# Shaping a nanobody against a response regulator receiver domain

The starting design is a 118-residue nanobody that sits against a helix and a neighbouring loop of its target, a response regulator receiver domain protein.

Target sequence: MIKRILIIDDEPDIREATQLCLEIARGWEVLTAGSSAEGLKKAAIEQPDAVLLDVMMPDMDGLATFEQLQANPVTQNIPVILLTAKAQASDRRQFTQFAIAAVITKPYDPLTLADQIDAILED

Starting nanobody: EVQLVESGGGLVQPGGSLTLSCAASGSIFEVIIMAWYRQAPGKKRELVAGILSDGRLMYADSVKGRFTISRDNAKNSVYLQMNSLRAEDTAVYYCAVTEWGDWGDYHWGQGTLVTVSS

Numbering runs sequentially along each chain, not by an antibody scheme. On the target helix, binder Ile33, Leu47, Leu52, Met58 and Tyr106 cover a largely hydrophobic strip from Ala17 to Ala25. Binder Ile32, Trp100 and Trp103 meet the target loop around Tyr108, Pro110 and Leu111. Every structure and outcome here is computed, with no binding experiment behind it. Each mutant is made from, and compared with, the best design so far, called the incumbent.

## p.Asp105Arg/p.Tyr106Ile

Q: In CDR3, Asp105 lies near the similarly charged target Asp13, and Tyr106 rests on target Ala17. Is p.Asp105Arg/p.Tyr106Ile predicted to bind more tightly than the starting design?

A: Yes, more tightly, and both changes are kept. Arg105 only grazes target Asp13, while Ile106 meets target Glu16 and Ala17. Relief of charge repulsion may help, though neither change is tested alone.

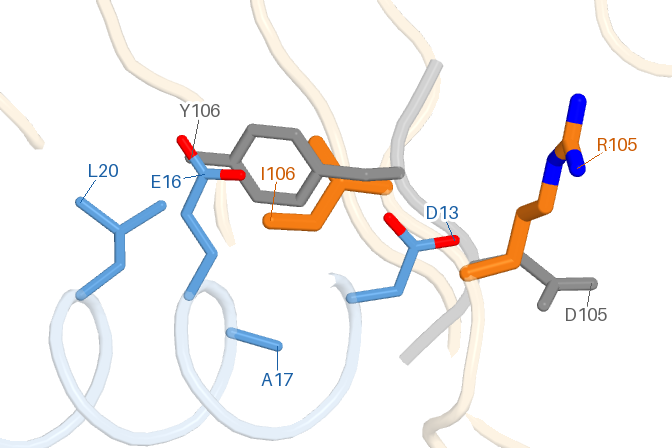
p.Asp105Arg/p.Tyr106Ile, with old side chains gray and new ones orange, beside target Asp13, Glu16, Ala17 and Leu20 in blue. The close-ups each come from a single predicted structure, whose polar contacts are dashed; the discussion ignores those that don't recur across predictions.

## p.Ser53Ile/p.Thr98Val/p.Gly104Leu

Q: Binder Ser53 brushes target Leu111, Thr98 target Ala17, and Gly104 target Asp13 and Ile14. Would p.Ser53Ile/p.Thr98Val/p.Gly104Leu be a gain or a loss for binding?

A: A predicted gain, and all three carry forward. Ile53 settles against target Leu111, Val98 against target Ala17, and Leu104 spans target Ala17, Tyr108 and Pro110. Together they probably bury hydrophobic surface that was loosely covered.

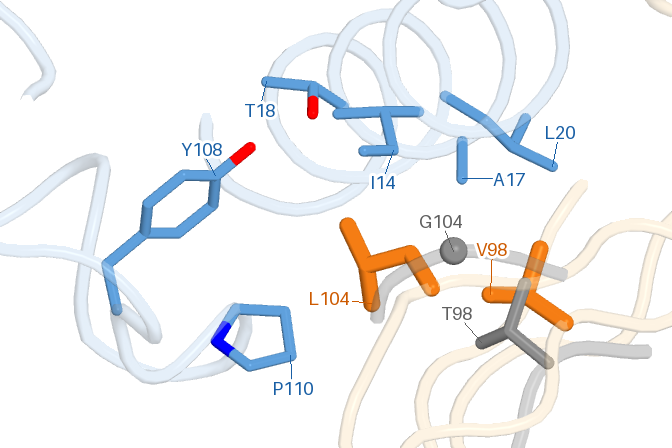
p.Thr98Val/p.Gly104Leu with target Ala17, Tyr108, Pro110 and their neighbours.

## p.Val98Asp

Q: Binder Val98 rests on target Ala17. Suppose p.Val98Asp is introduced. What happens to binding?

A: It is predicted to weaken, so valine stays. Asp98 finds no stable contact, plausibly because this nonpolar patch offers a carboxylate nothing in exchange for its water.

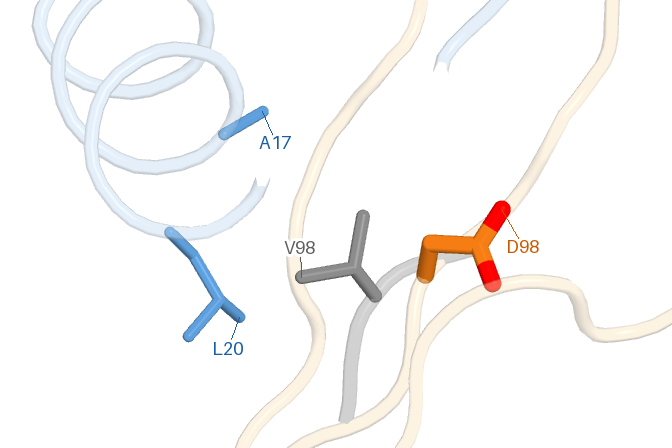
p.Val98Asp beside target Ala17 and Leu20.

## p.Ile51Leu/p.Trp100Gln/p.Ile106Tyr

Q: Binder Ile51 grazes target Ile24, Trp100 covers target Tyr108, Asp109 and Pro110, and Ile106 meets target Asp13 and Glu16. Does p.Ile51Leu/p.Trp100Gln/p.Ile106Tyr bind more tightly than the incumbent?

A: No; predicted binding is weaker. Leu51 remains peripheral and Tyr106 adds target Leu20, but Gln100 only skims target Pro110. Losing the broad aromatic cover over the loop is a likely contributor.

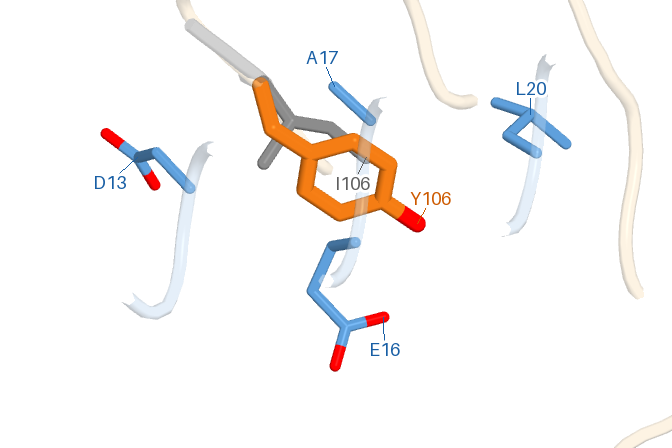
p.Ile106Tyr beside target Asp13, Glu16, Ala17 and Leu20.

## p.Leu52Pro/p.Met58Leu

Q: In CDR2, Leu52 nestles among target Ile24, Ala25 and Leu111, and Met58 touches target Ile24. In your view, is p.Leu52Pro/p.Met58Leu a gain or a loss?

A: Seemingly a large loss, as modelled. Both new residues touch only target Ile24, and several binder contacts with target Leu20 vanish. Proline may shorten the reach and distort the backbone, though its effect is not isolated.

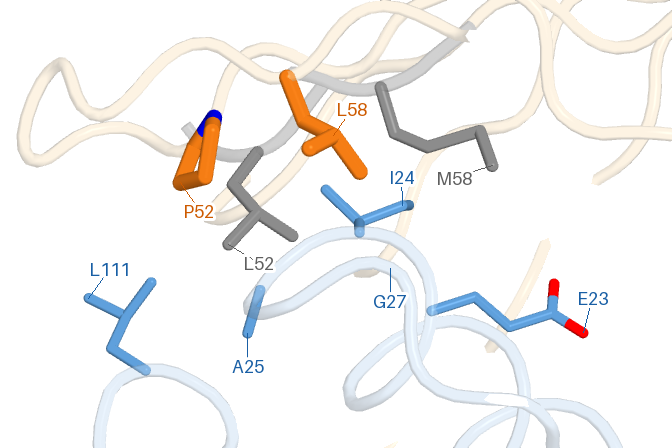
p.Leu52Pro/p.Met58Leu near target Glu23, Ile24, Ala25 and Leu111.

## p.Arg56Tyr/p.Met58Tyr/p.Ile106Arg

Q: Binder Arg56 hydrogen-bonds to the backbone of target Leu111, Met58 touches target Ile24, and Ile106 meets target Asp13 and Glu16. Say we introduce p.Arg56Tyr/p.Met58Tyr/p.Ile106Arg. Gain, loss, or no real change?

A: A large predicted loss. The mutant cannot be placed reliably on the target, so there are no contacts to explain why.

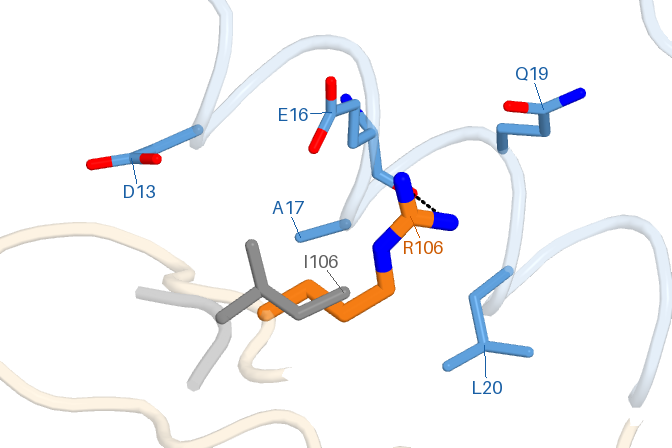
p.Ile106Arg with target Asp13, Glu16 and nearby helix residues.

## p.Ile32Leu

Q: In CDR1, Ile32 leans on target Pro110 and Leu111. Does p.Ile32Leu bind more tightly than the incumbent does?

A: No, less tightly, by prediction. Leu32 keeps target Pro110 but loses target Leu111. The two side chains are isomers, so the position of the branch appears to matter.

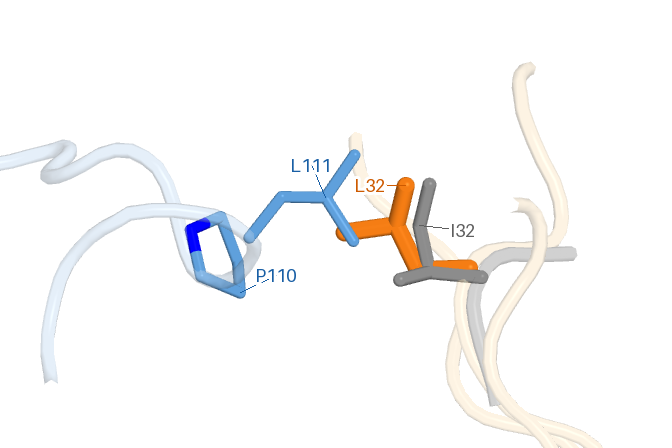
p.Ile32Leu beside target Pro110 and Leu111.

## p.Leu52Tyr/p.Arg56Lys/p.Leu57Val

Q: Binder Leu52 contacts target Ile24, Ala25 and Leu111, Arg56 bonds to the target Leu111 backbone, and Leu57 brushes target Ile24. Would p.Leu52Tyr/p.Arg56Lys/p.Leu57Val be a gain or a loss?

A: A large computed loss. Tyr52 keeps those contacts and adds a hydrogen bond to the backbone of target Cys21. However, Lys56 loses arginine's bond and sits near the positive target Arg26, Val57 has no lasting contact, and packing around target Leu20 rearranges. These costs may outweigh the new bond.

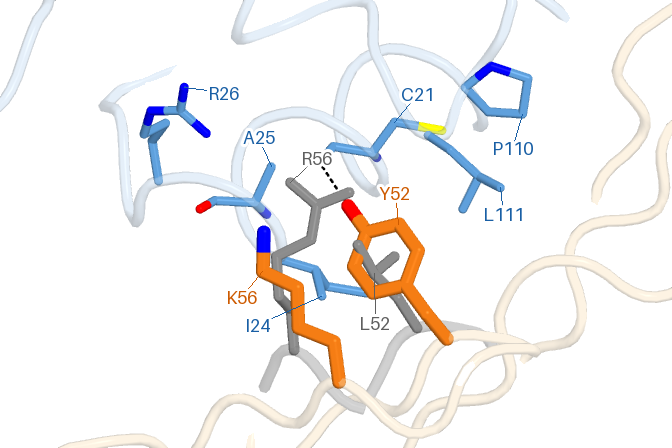
p.Leu52Tyr/p.Arg56Lys among target Cys21, Ile24, Ala25, Arg26 and Leu111.

## p.Gly50Tyr/p.Leu52Phe

Q: Binder Gly50 scarcely reaches target Ile24, while Leu52 contacts target Ile24, Ala25 and Leu111. Does p.Gly50Tyr/p.Leu52Phe bind more tightly than the incumbent?

A: No; predicted binding is far weaker, and no trustworthy bound arrangement emerges. A ring replacing glycine may crowd the interface, but that remains a guess.

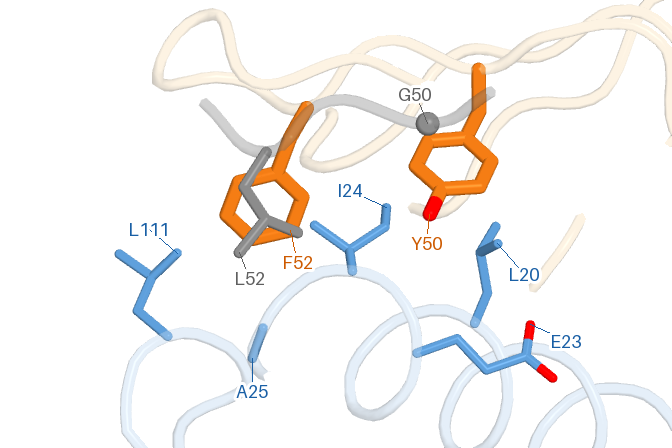
p.Gly50Tyr/p.Leu52Phe with target Leu20, Glu23, Ile24, Ala25 and Leu111.

## p.Ile33Ala

Q: In CDR1, Ile33 presses on target Leu20 and Cys21. Suppose p.Ile33Ala is introduced. What happens to binding?

A: It is predicted to improve, and this mutant becomes the incumbent. Ala33 only brushes target Cys21 and Ile24, yet binder Tyr37, Leu52 and Ile106 now reach target Leu20, Cys21 and Ala17, respectively. Although Leu104 loses target Tyr108, the smaller residue seemingly lets the helix seat better.

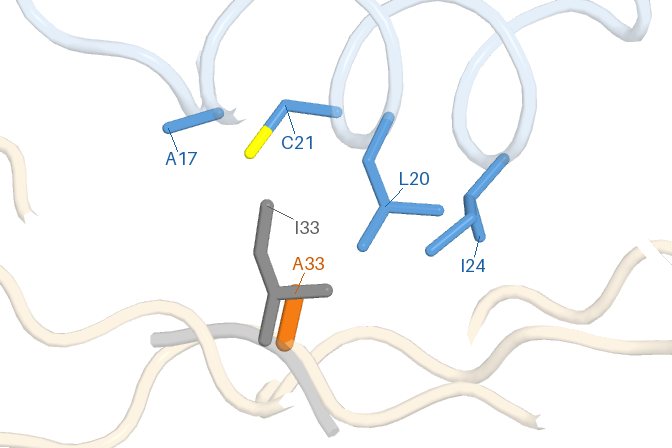
p.Ile33Ala facing target Ala17, Leu20, Cys21 and Ile24.

## p.Ala33Met

Q: Binder Ala33 lightly touches target Cys21 and Ile24. Say we introduce p.Ala33Met. Gain, loss, or no real change?

A: A large predicted loss. Met33 engages target Leu20, Cys21 and Ile24, but binder Leu52, Arg56 and Ile106 lose target Cys21, Ala25 and Ala17, respectively. Bulk here probably acts as a wedge, making its own contacts at its neighbours' expense.

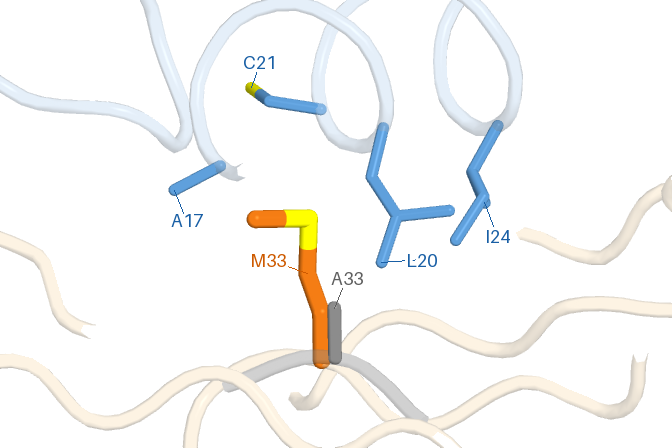
p.Ala33Met facing target Ala17, Leu20, Cys21 and Ile24.

## p.Arg56Asn/p.Val98Ile

Q: Binder Arg56 touches target Ala25 and bonds to the target Leu111 backbone, but lies near target Arg26. Binder Val98 rests on target Ala17. Does p.Arg56Asn/p.Val98Ile bind more tightly than the incumbent does?

A: No, less tightly in the model. Ile98 adds target Leu20, while Asn56 merely grazes target Ile24 and Ala25. Arginine's reach and hydrogen bond may be worth the nearby positive charge.

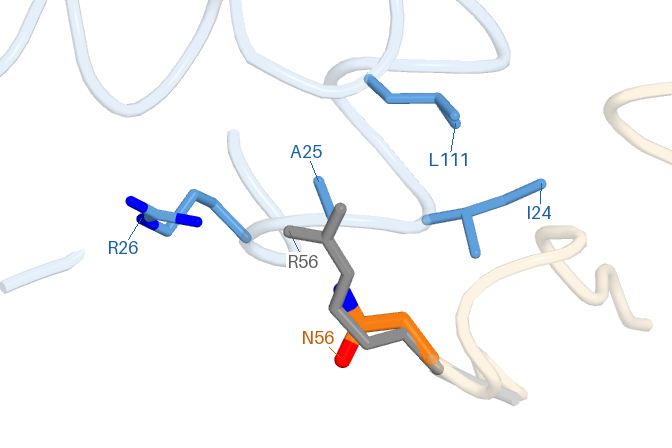
p.Arg56Asn near target Ile24, Ala25, Arg26 and Leu111.

## p.Ile32Asp/p.Leu104Trp

Q: Binder Ile32 touches target Pro110, and Leu104 bridges target Ala17 and Pro110. Would p.Ile32Asp/p.Leu104Trp be a gain or a loss?

A: A predicted loss. Trp104 adds target Thr18, Cys21 and Tyr108, hydrogen-bonding to the backbone of the last. Asp32 touches target Pro110 and Leu111 but approaches the acidic target Asp109. Either that repulsion or tryptophan's bulk could be responsible.

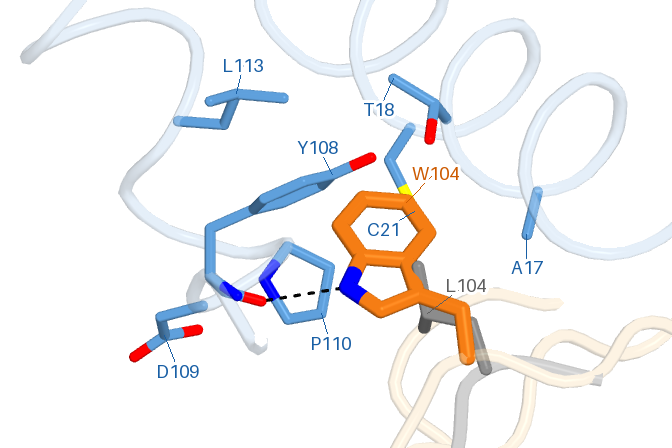
p.Leu104Trp among target Ala17, Thr18, Cys21, Tyr108 and Pro110.

## p.Leu52Phe/p.Leu104His

Q: Binder Leu52 contacts target Cys21, Ile24, Ala25 and Leu111, and Leu104 meets target Ala17 and Pro110. Does p.Leu52Phe/p.Leu104His bind more tightly than the incumbent?

A: No, predicted binding is essentially unchanged, and the incumbent stays. Phe52 keeps the same partners. His104 trades target Ala17 for target Pro107 and Tyr108, bonding to the latter's backbone, and binder Arg105 forms a salt bridge with target Glu11. Lost packing on target Leu20 and Ala25 may offset these additions.

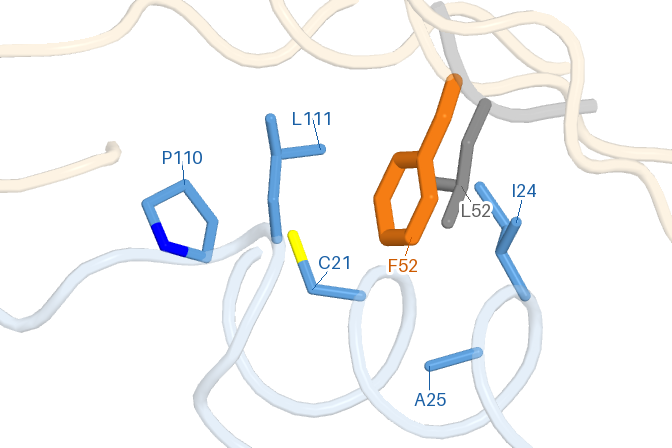
p.Leu52Phe among target Cys21, Ile24, Ala25, Pro110 and Leu111.

## p.Ile51Val/p.Ile106Asp

Q: Binder Ile51 skims target Ile24, and Ile106 lies against target Asp13, Glu16 and Ala17. Would you call p.Ile51Val/p.Ile106Asp a gain or a loss?

A: Seemingly a loss, as computed. Val51 stays peripheral. Asp106 still contacts the helix, but its charge sits beside target Asp13 and Glu16, which probably repel it.

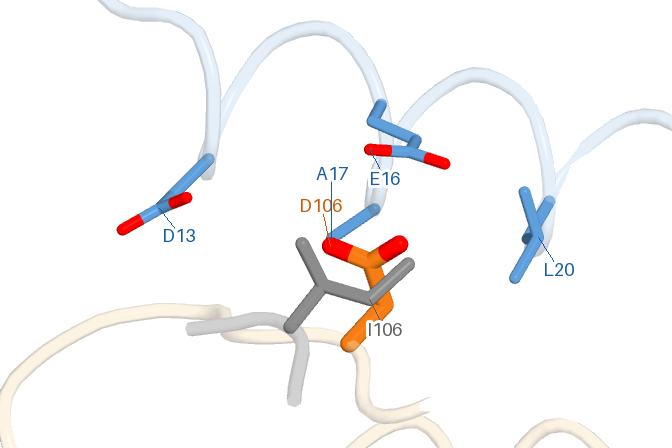
p.Ile106Asp beside target Asp13, Glu16, Ala17 and Leu20.

## p.Ile32Val/p.Val98Leu

Q: Binder Ile32 rests on target Pro110, and Val98 on target Ala17. Say we introduce p.Ile32Val/p.Val98Leu. Gain, loss, or no real change?

A: A predicted loss. Both keep their partners and binder Leu104 regains target Tyr108, but Leu52 loses target Cys21 and Ile106 loses target Asp13. The fit may shift subtly; the contacts give no clear cause.

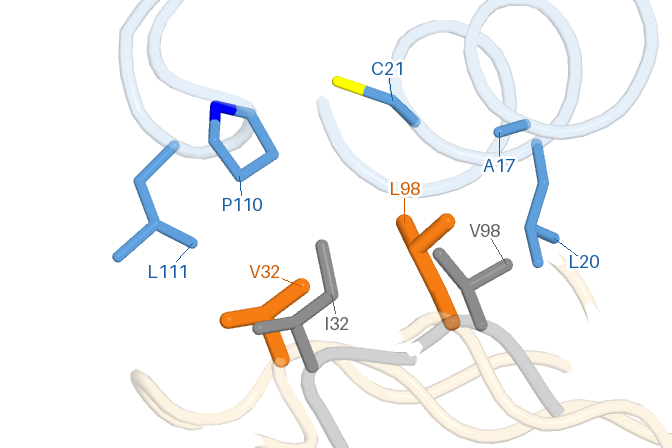
p.Ile32Val/p.Val98Leu with target Ala17, Leu20, Cys21, Pro110 and Leu111.

## p.Met34Val/p.Ile106Arg

Q: Binder Met34 hardly reaches target Ile24, while Ile106 contacts target Asp13, Glu16 and Ala17. Does p.Met34Val/p.Ile106Arg bind more tightly than the incumbent does?

A: No, it is expected to bind less tightly. Val34 remains marginal. Arg106 forms a salt bridge and a backbone hydrogen bond with target Glu16, but leaves target Asp13 and Ala17, and binder Trp108 loses its own bond to that glutamate. The new pairing may not repay what it displaces.

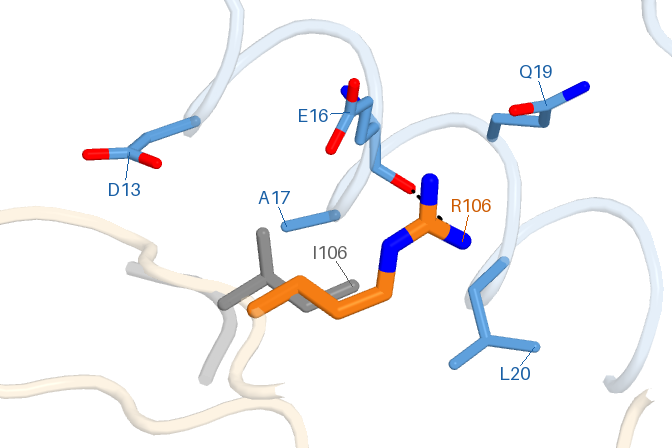
p.Ile106Arg beside target Asp13, Glu16, Ala17, Gln19 and Leu20.

## The resulting design

The best design overall carries p.Ile33Ala/p.Ser53Ile/p.Thr98Val/p.Gly104Leu/p.Asp105Arg/p.Tyr106Ile. It is predicted to bind far better than the starting design, with a confidently modelled interface.

Final sequence: EVQLVESGGGLVQPGGSLTLSCAASGSIFEVIAMAWYRQAPGKKRELVAGILIDGRLMYADSVKGRFTISRDNAKNSVYLQMNSLRAEDTAVYYCAVVEWGDWLRIHWGQGTLVTVSS

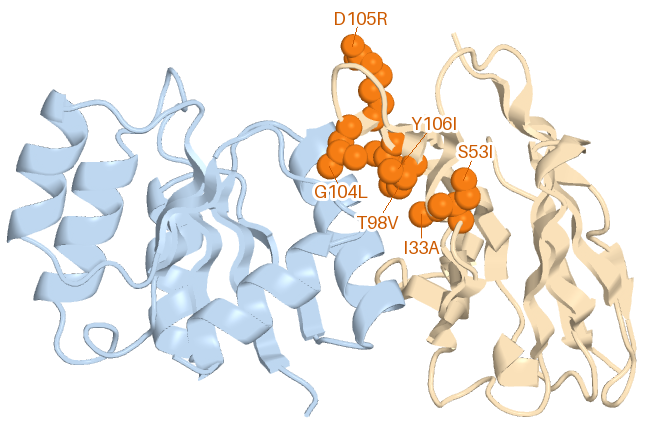
The whole final complex, with the target pale blue, the binder pale orange and the side chains that differ from the start as orange spheres.

## What this target wants from a binder

The predictions favor a fitted hydrophobic surface spanning helix and loop. Binder Ala35, Tyr37 and Leu47 surround target Leu20, while binder Leu52, Ile53 and Met58 together cover target Cys21, Ile24, Ala25 and Leu111. Binder Val98 and Leu104 meet target Ala17, and binder Ile32 and the aromatic Trp100 hold target Pro110. Hydrogen bonds run from binder Arg56 to the target Leu111 backbone and from binder Trp108 to target Glu16.

On the binder, single changes support a small residue at 33, isoleucine over leucine at 32, and valine over aspartate at 98. Combined changes suggest, less firmly, keeping arginine at 56, tryptophan at 100 and isoleucine at 106. Phenylalanine at 52 is tolerated alongside His104 and Ala33.

The predictions argue against acidic side chains near target Asp13, Glu16 or Asp109, against bulk at binder position 33, and tentatively against a ring at 50 or proline at 52. They favor side chains that let the whole interface settle, even when those side chains touch little themselves.